# Shaping a nanobody against a Nanoarchaeota ferredoxin

Target ferredoxin: MSKYFIDIDYNKCINCLACYLIDKDDFDIVNNRIKIKNRFISDDKSINNVKKASEACPVNAIYYEEIS

Starting nanobody: QVQLVESGGGSVQAGGSLRLSCAASGYLRSIDMVAWFRQAPGKGDERVAVIEISDGFTNYADSVKGRFTISQDNAKNTVYLQMNSLKPEDTALYYCASLRLSSDGYVYINWGQGTQVTVSS

The site centers on a hydrophobic patch formed by target Leu17 and the helical residues Ala18, Tyr20, Leu21 and Ile22. The binder's three variable loops, CDR1 to CDR3, cover this patch, while its framework meets target Ile14, Cys16 and Pro58. CDR3 also reaches the helix bearing target Lys52. Numbering is sequential along each chain and follows no antibody scheme.

None of these binders has been made or assayed; all structures and binding effects are predictions. Each trial edits the reference, the best design so far, and is compared with it.

## CDR3 and the hydrophobic patch

Problem 1. What does L99F/G105L do to the starting design?

Solution. The pair is predicted to be tolerated, with no clear gain, so the reference stays. Binder Phe99 keeps leucine's contact with target Ala18 but trades Leu21 for Cys16. Binder Leu105 rests against target Lys52, which glycine only grazes. Elsewhere, binder Met33 loses target Tyr20, so gains and losses may cancel.

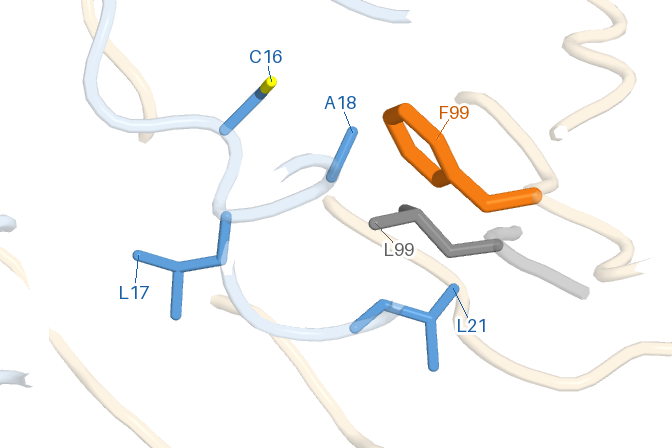
L99F beside target Cys16, Leu17, Ala18 and Leu21, with the old side chain gray, the new one orange and target residues blue. These views use one predicted model apiece and draw its polar contacts as dashes; the discussion ignores those that don't recur across predictions.

Problem 2. How does L99R/G105L fare?

Solution. It is predicted to be strongly damaging. Binder Leu99 lies against target Ala18 and Leu21, whereas the variant has no reliable placement. Only residue 99 differs from the previous trial, which implicates arginine, probably because burying its charge is costly.

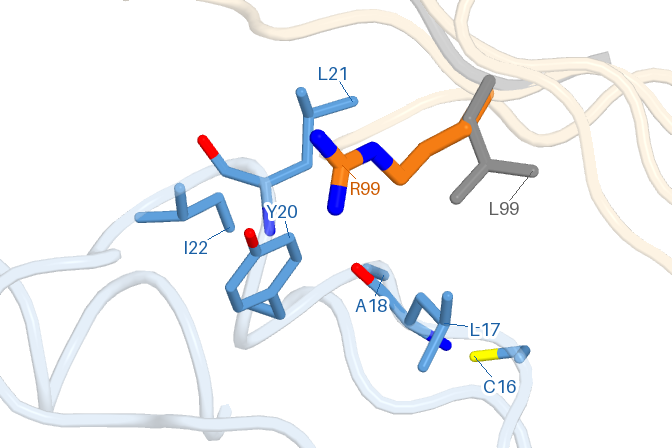
L99R laid onto the reference pose, near target Ala18 and Leu21.

## CDR2 and the other loops

Problem 3. What follows from V50L/D104V?

Solution. These edits are predicted to diminish binding greatly. In the reference, binder Val50 touches target Leu17, and binder Asp104 makes a backbone hydrogen bond to target Lys52. Leucine might crowd the first contact or valine reshape CDR3, but the variant's structure is too uncertain to tell.

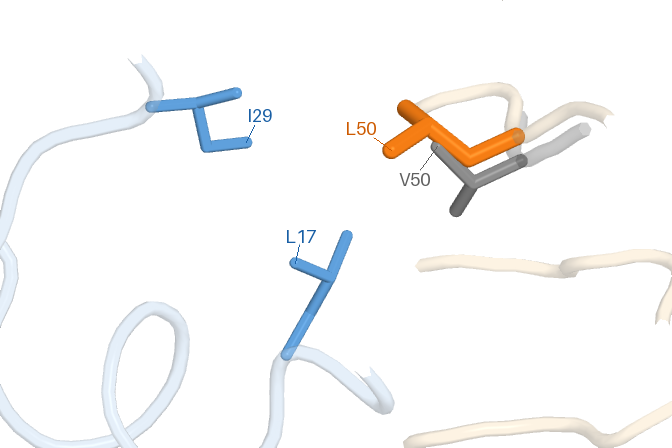
V50L with target Leu17 and Ile29.

Problem 4. What is the effect of D32I/N59F?

Solution. The result is computed to be highly unfavorable. Binder Asp32 in CDR1 contacts target Leu21, while binder Asn59 brushes target Ile29 and Asn32. Making both hydrophobic yields no dependable complex, so the contacts leave the loss unexplained.

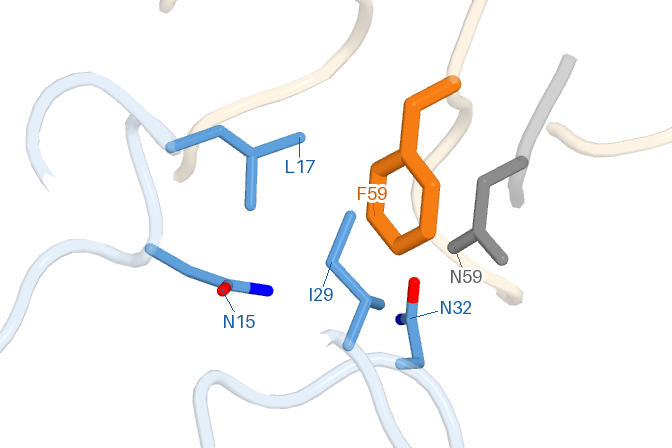
N59F with target Asn15, Leu17, Ile29 and Asn32.

## The base of CDR3

Problem 5. How does L99K/I109T compare with the reference?

Solution. It is predicted to be severely damaging. Binder Leu99 covers target Ala18 and Leu21, and binder Ile109 meets target Pro58. The variant cannot be placed reliably. A charge and a hydroxyl may suit these nonpolar surfaces poorly, though their effects are not separated.

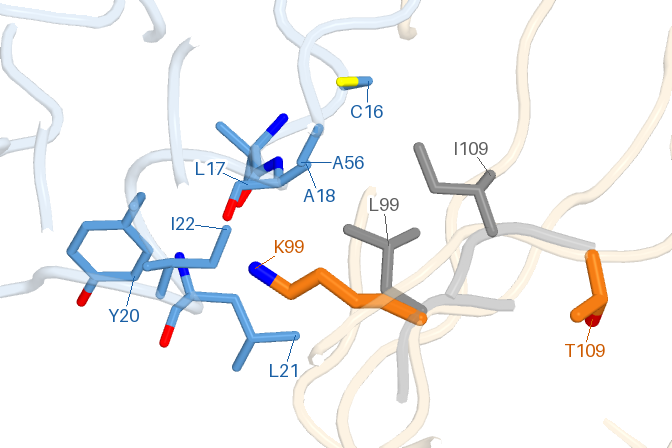
L99K/I109T laid onto the reference pose, near target Ala18, Leu21 and Ala56.

Problem 6. What happens with R100S/I109T?

Solution. The pair is computed to be unfavorable, and the starting design remains the reference. Binder Arg100 only skims target Leu21, and the variant's contacts are uncertain. Weaker packing of binder residue 109 on target Pro58 is plausible, but I109T is never tried alone.

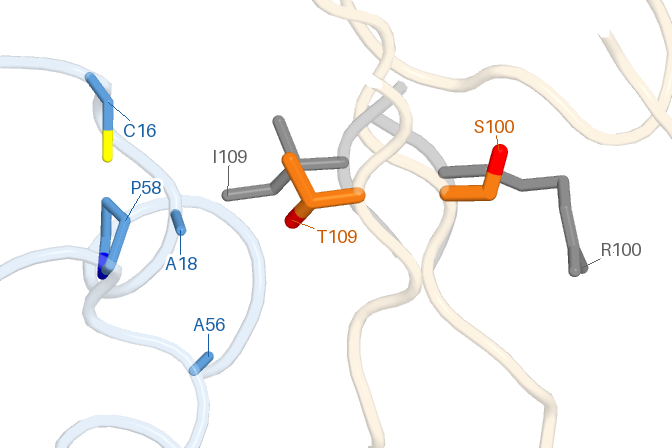
R100S/I109T with target Cys16, Ala18, Ala56 and Pro58.

## Around target Leu17 and Leu21

Problem 7. What does E52Y/L99F do?

Solution. It is predicted to boost binding and becomes the reference. In CDR2, binder Glu52 gives up a salt bridge with target Lys24. Its replacement, tyrosine, lays its ring against target Tyr20 and Leu21 and hydrogen-bonds to the backbone of Leu17 and Leu21. Binder Phe99 keeps target Ala18 but loses Leu21, while binder Phe57 and Asn59 gain contact with target Leu17. A ring may suit this surface better than a charge, though neither edit is isolated.

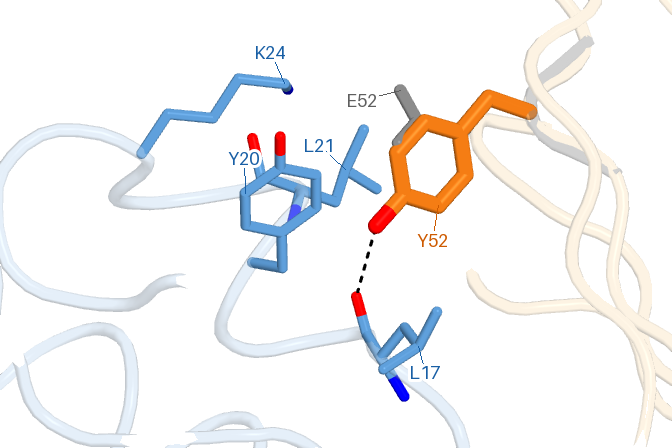
E52Y with target Leu17, Tyr20, Leu21 and Lys24, the old binder laid onto the new pose.

Problem 8. How does the design respond to Y52W/V107F?

Solution. Binding is predicted to diminish sharply. The variant has no trustworthy placement to compare with binder Tyr52's backbone bonds to the target or binder Val107's contact with target Ala56. Both replacements are larger, so crowding at either position is possible.

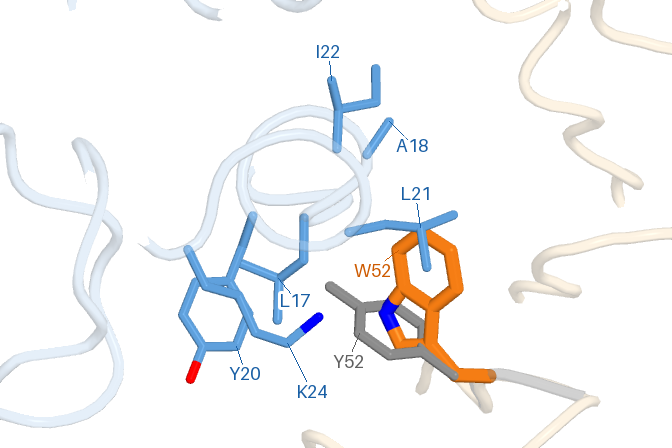
Y52W laid onto the reference pose, near target Leu17, Tyr20 and Leu21.

Problem 9. What comes of Y52F/F99W?

Solution. The combination is predicted to be advantageous, and both edits enter the reference. Binder Phe52 lacks tyrosine's hydrogen bonds but nestles against target Leu17, Tyr20 and Leu21. Binder Trp99 extends from target Ala18 to Cys16 and Pro58, and hydrogen-bonds to the backbone of target Ala56. Its broad ring and NH donor may outweigh the lost bonds.

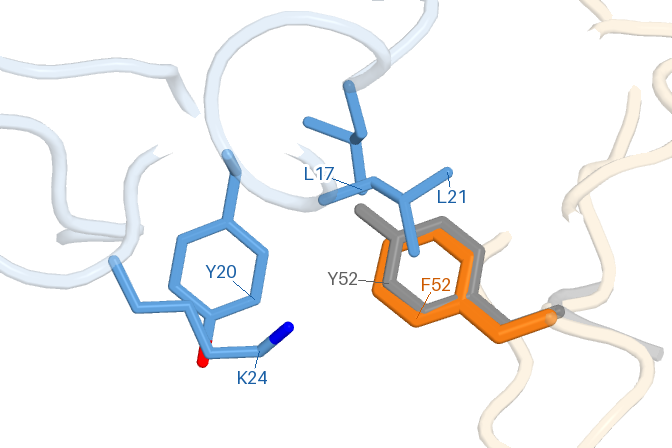
Y52F with target Leu17, Tyr20, Leu21 and Lys24.

Problem 10. How does D32Y/F52Y fare?

Solution. This trial is computed to be strongly unfavorable. In the reference, binder Phe52 sits on the hydrophobic patch and binder Asp32 hardly reaches target Leu21. The variant's position is unresolved. Since an earlier reference accommodates Tyr52, the added bulk at binder position 32 is a reasonable suspect.

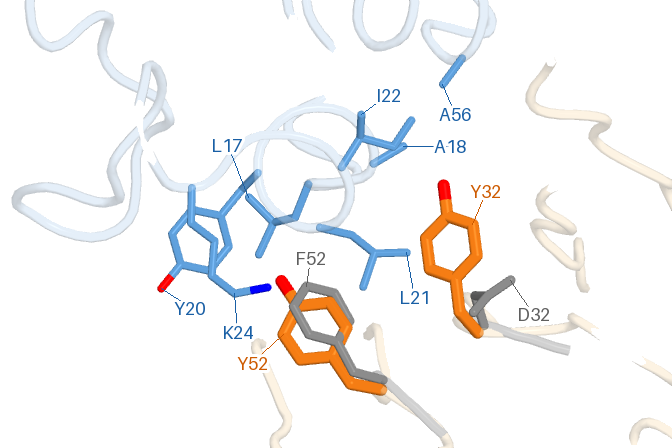
D32Y/F52Y laid onto the reference pose, near target Leu17, Tyr20 and Leu21.

Problem 11. What is the effect of W99F/Y108V?

Solution. The edits are predicted to diminish binding and are not kept. Binder Phe99 retains target Cys16 and Ala18 but loses Pro58 and the bond to Ala56. Binder Phe52 and Asn59 also slip off target Leu17. Binder residue 108 makes no lasting contact in either form, so losing tryptophan is the likelier cause, although valine could alter the loop.

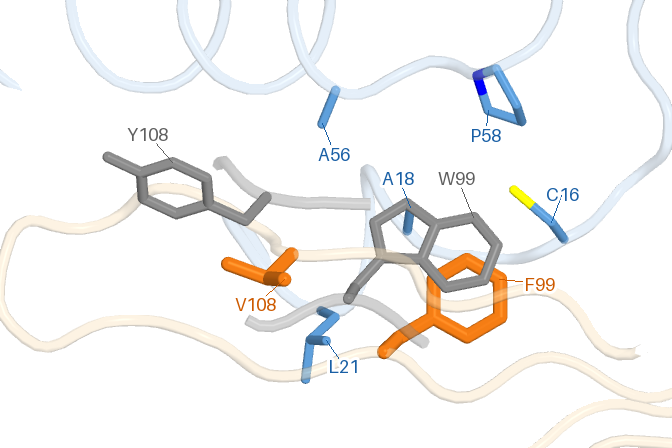
W99F/Y108V with target Cys16, Ala18, Ala56 and Pro58.

## CDR2 and the middle of CDR3

Problem 12. What follows from N59T/G105K?

Solution. The pair is predicted to be very damaging. Binder Asn59 touches target Leu17 and hydrogen-bonds to target Asn32, while binder Gly105 grazes target Lys52 and Glu55. Threonine may miss that bond, or the new lysine may repel target Lys52, but no reliable structure settles the matter.

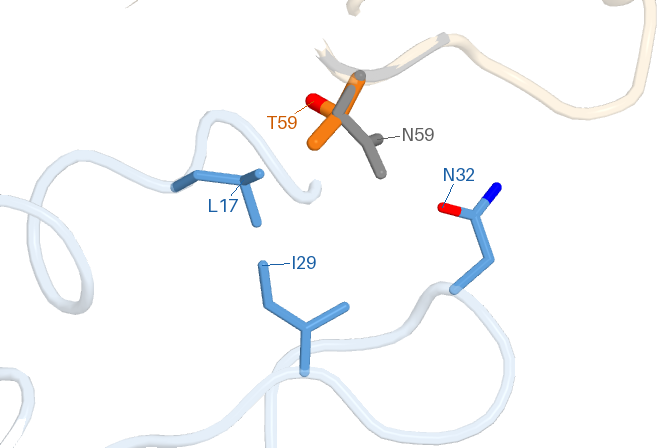
N59T laid onto the reference pose, near target Leu17, Ile29 and Asn32.

Problem 13. What does F52I/G105R do?

Solution. It is computed to be highly unfavorable, and the new contacts cannot be assigned. Branched isoleucine may fail to cover target Leu17, Tyr20 and Leu21 as binder Phe52's flat ring does. Arginine also brings positive charge near target Lys52, so either edit could be responsible.

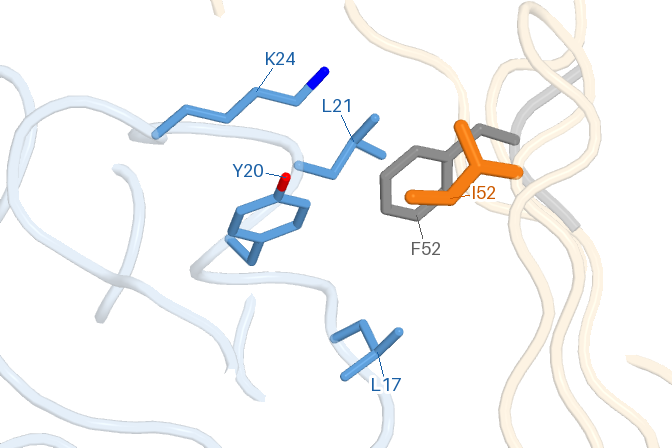
F52I with target Leu17, Tyr20, Leu21 and Lys24.

Problem 14. How does F57L/G105Q compare with the reference?

Solution. Binding is predicted to diminish greatly. Binder Gln105 gains packing and a hydrogen bond with target Lys52, but binder Leu57 loses phenylalanine's contact with target Ile29 and finds no steady substitute. The missing ring may matter, although these contacts do not readily explain so large a drop.

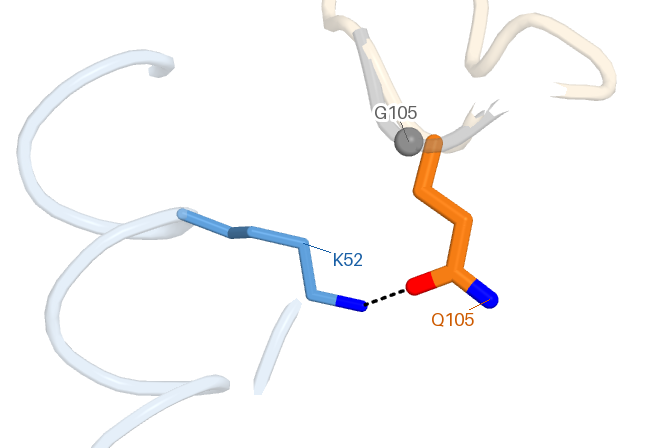
G105Q with target Lys52.

Problem 15. What happens with F52Y/G105D?

Solution. These edits are predicted to be strongly damaging, leaving no convincing complex. Tyrosine adds a hydroxyl at the hydrophobic patch, where an earlier reference accepts one. Aspartate in place of binder Gly105 might repel target Glu55 or restrict the loop's backbone.

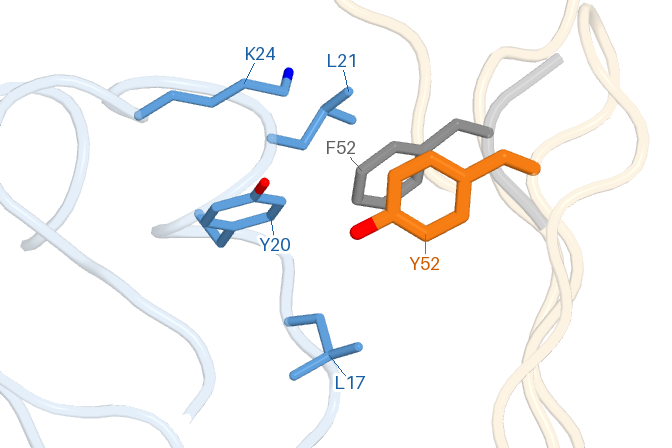
F52Y with target Leu17, Tyr20, Leu21 and Lys24.

Problem 16. What comes of V50H/G105S?

Solution. The outcome is computed to be very unfavorable. Binder Val50 rests on target Leu17, where a larger, more polar histidine may fit poorly. The variant's placement is uncertain, however, and serine at binder position 105 could contribute.

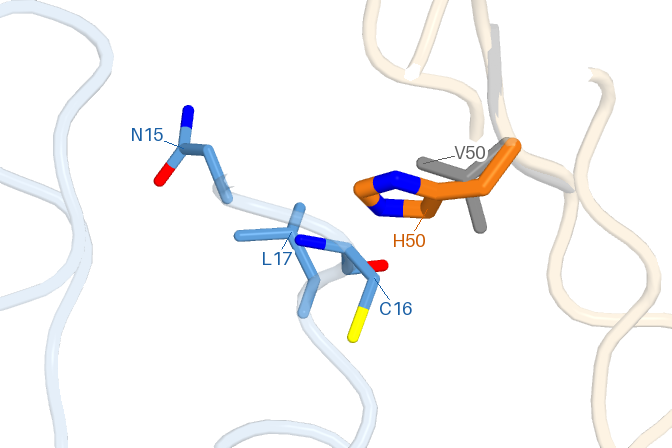
V50H laid onto the reference pose, near target Asn15, Cys16 and Leu17.

Problem 17. How does the design respond to F52Y/Y106H?

Solution. The pair is predicted to be advantageous and becomes the reference. Binder Tyr52 regains its bonds to the backbone of target Leu17 and Leu21. Binder His106 hydrogen-bonds to target Glu55, whereas Tyr106 has no steady partner. Binder Phe57 shifts from target Ile29 to Leu17, which binder Val50 releases. The added polar bonds may explain the gain, and the contrast with trials 10 and 15 suggests that the edit accompanying F52Y matters greatly.

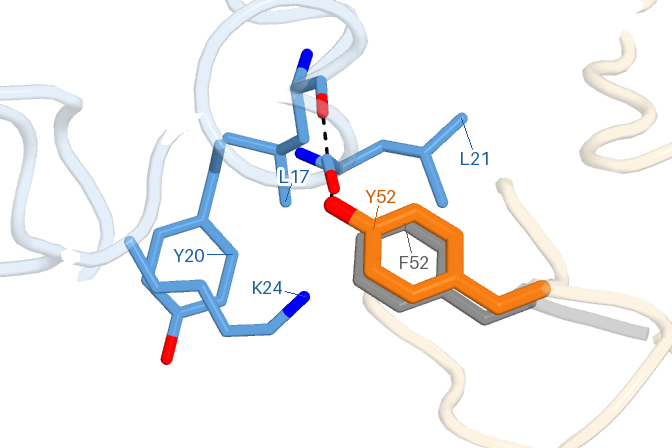
F52Y with target Leu17, Tyr20, Leu21 and Lys24.

## The whole interface

The best design overall carries E52Y/L99W/Y106H. It is computed to be far more favorable than the start, with moderate confidence in its predicted interface.

Final nanobody: QVQLVESGGGSVQAGGSLRLSCAASGYLRSIDMVAWFRQAPGKGDERVAVIYISDGFTNYADSVKGRFTISQDNAKNTVYLQMNSLKPEDTALYYCASWRLSSDGHVYINWGQGTQVTVSS

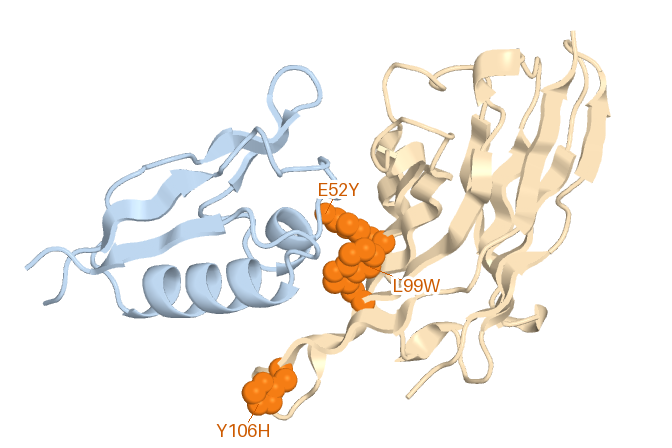
The final complex, with the target pale blue, the binder pale orange and side chains that differ from the start as orange spheres.

The predictions favor two aromatic anchors on the binder. Position 52 suits tyrosine or phenylalanine against target Tyr20 and Leu21, with tyrosine also bonding to the backbone. Position 99 suits tryptophan, which spans target Ala18 and Pro58 and bonds to the backbone of Ala56. Because all edits come in pairs, these preferences are inferences.

Around the anchors, the favored model keeps hydrophobic packing from binder Met33, Phe37, Phe57, Leu101, Val107, Ile109 and Trp111. Polar side chains serve the rim: binder Arg47 bonds to the backbone of target Asn15, binder Asn59 and Asp62 to target Asn32, and binder His106 to target Glu55.

The predictions argue most clearly against positive charge at binder position 99. More tentatively, they discourage tryptophan or isoleucine at 52, bulky hydrophobic residues at 32, larger residues at 50 and threonine at 109. Glycine remains the cautious choice at binder position 105: leucine is tolerated in one pairing, but no trial that replaces the glycine improves predicted binding.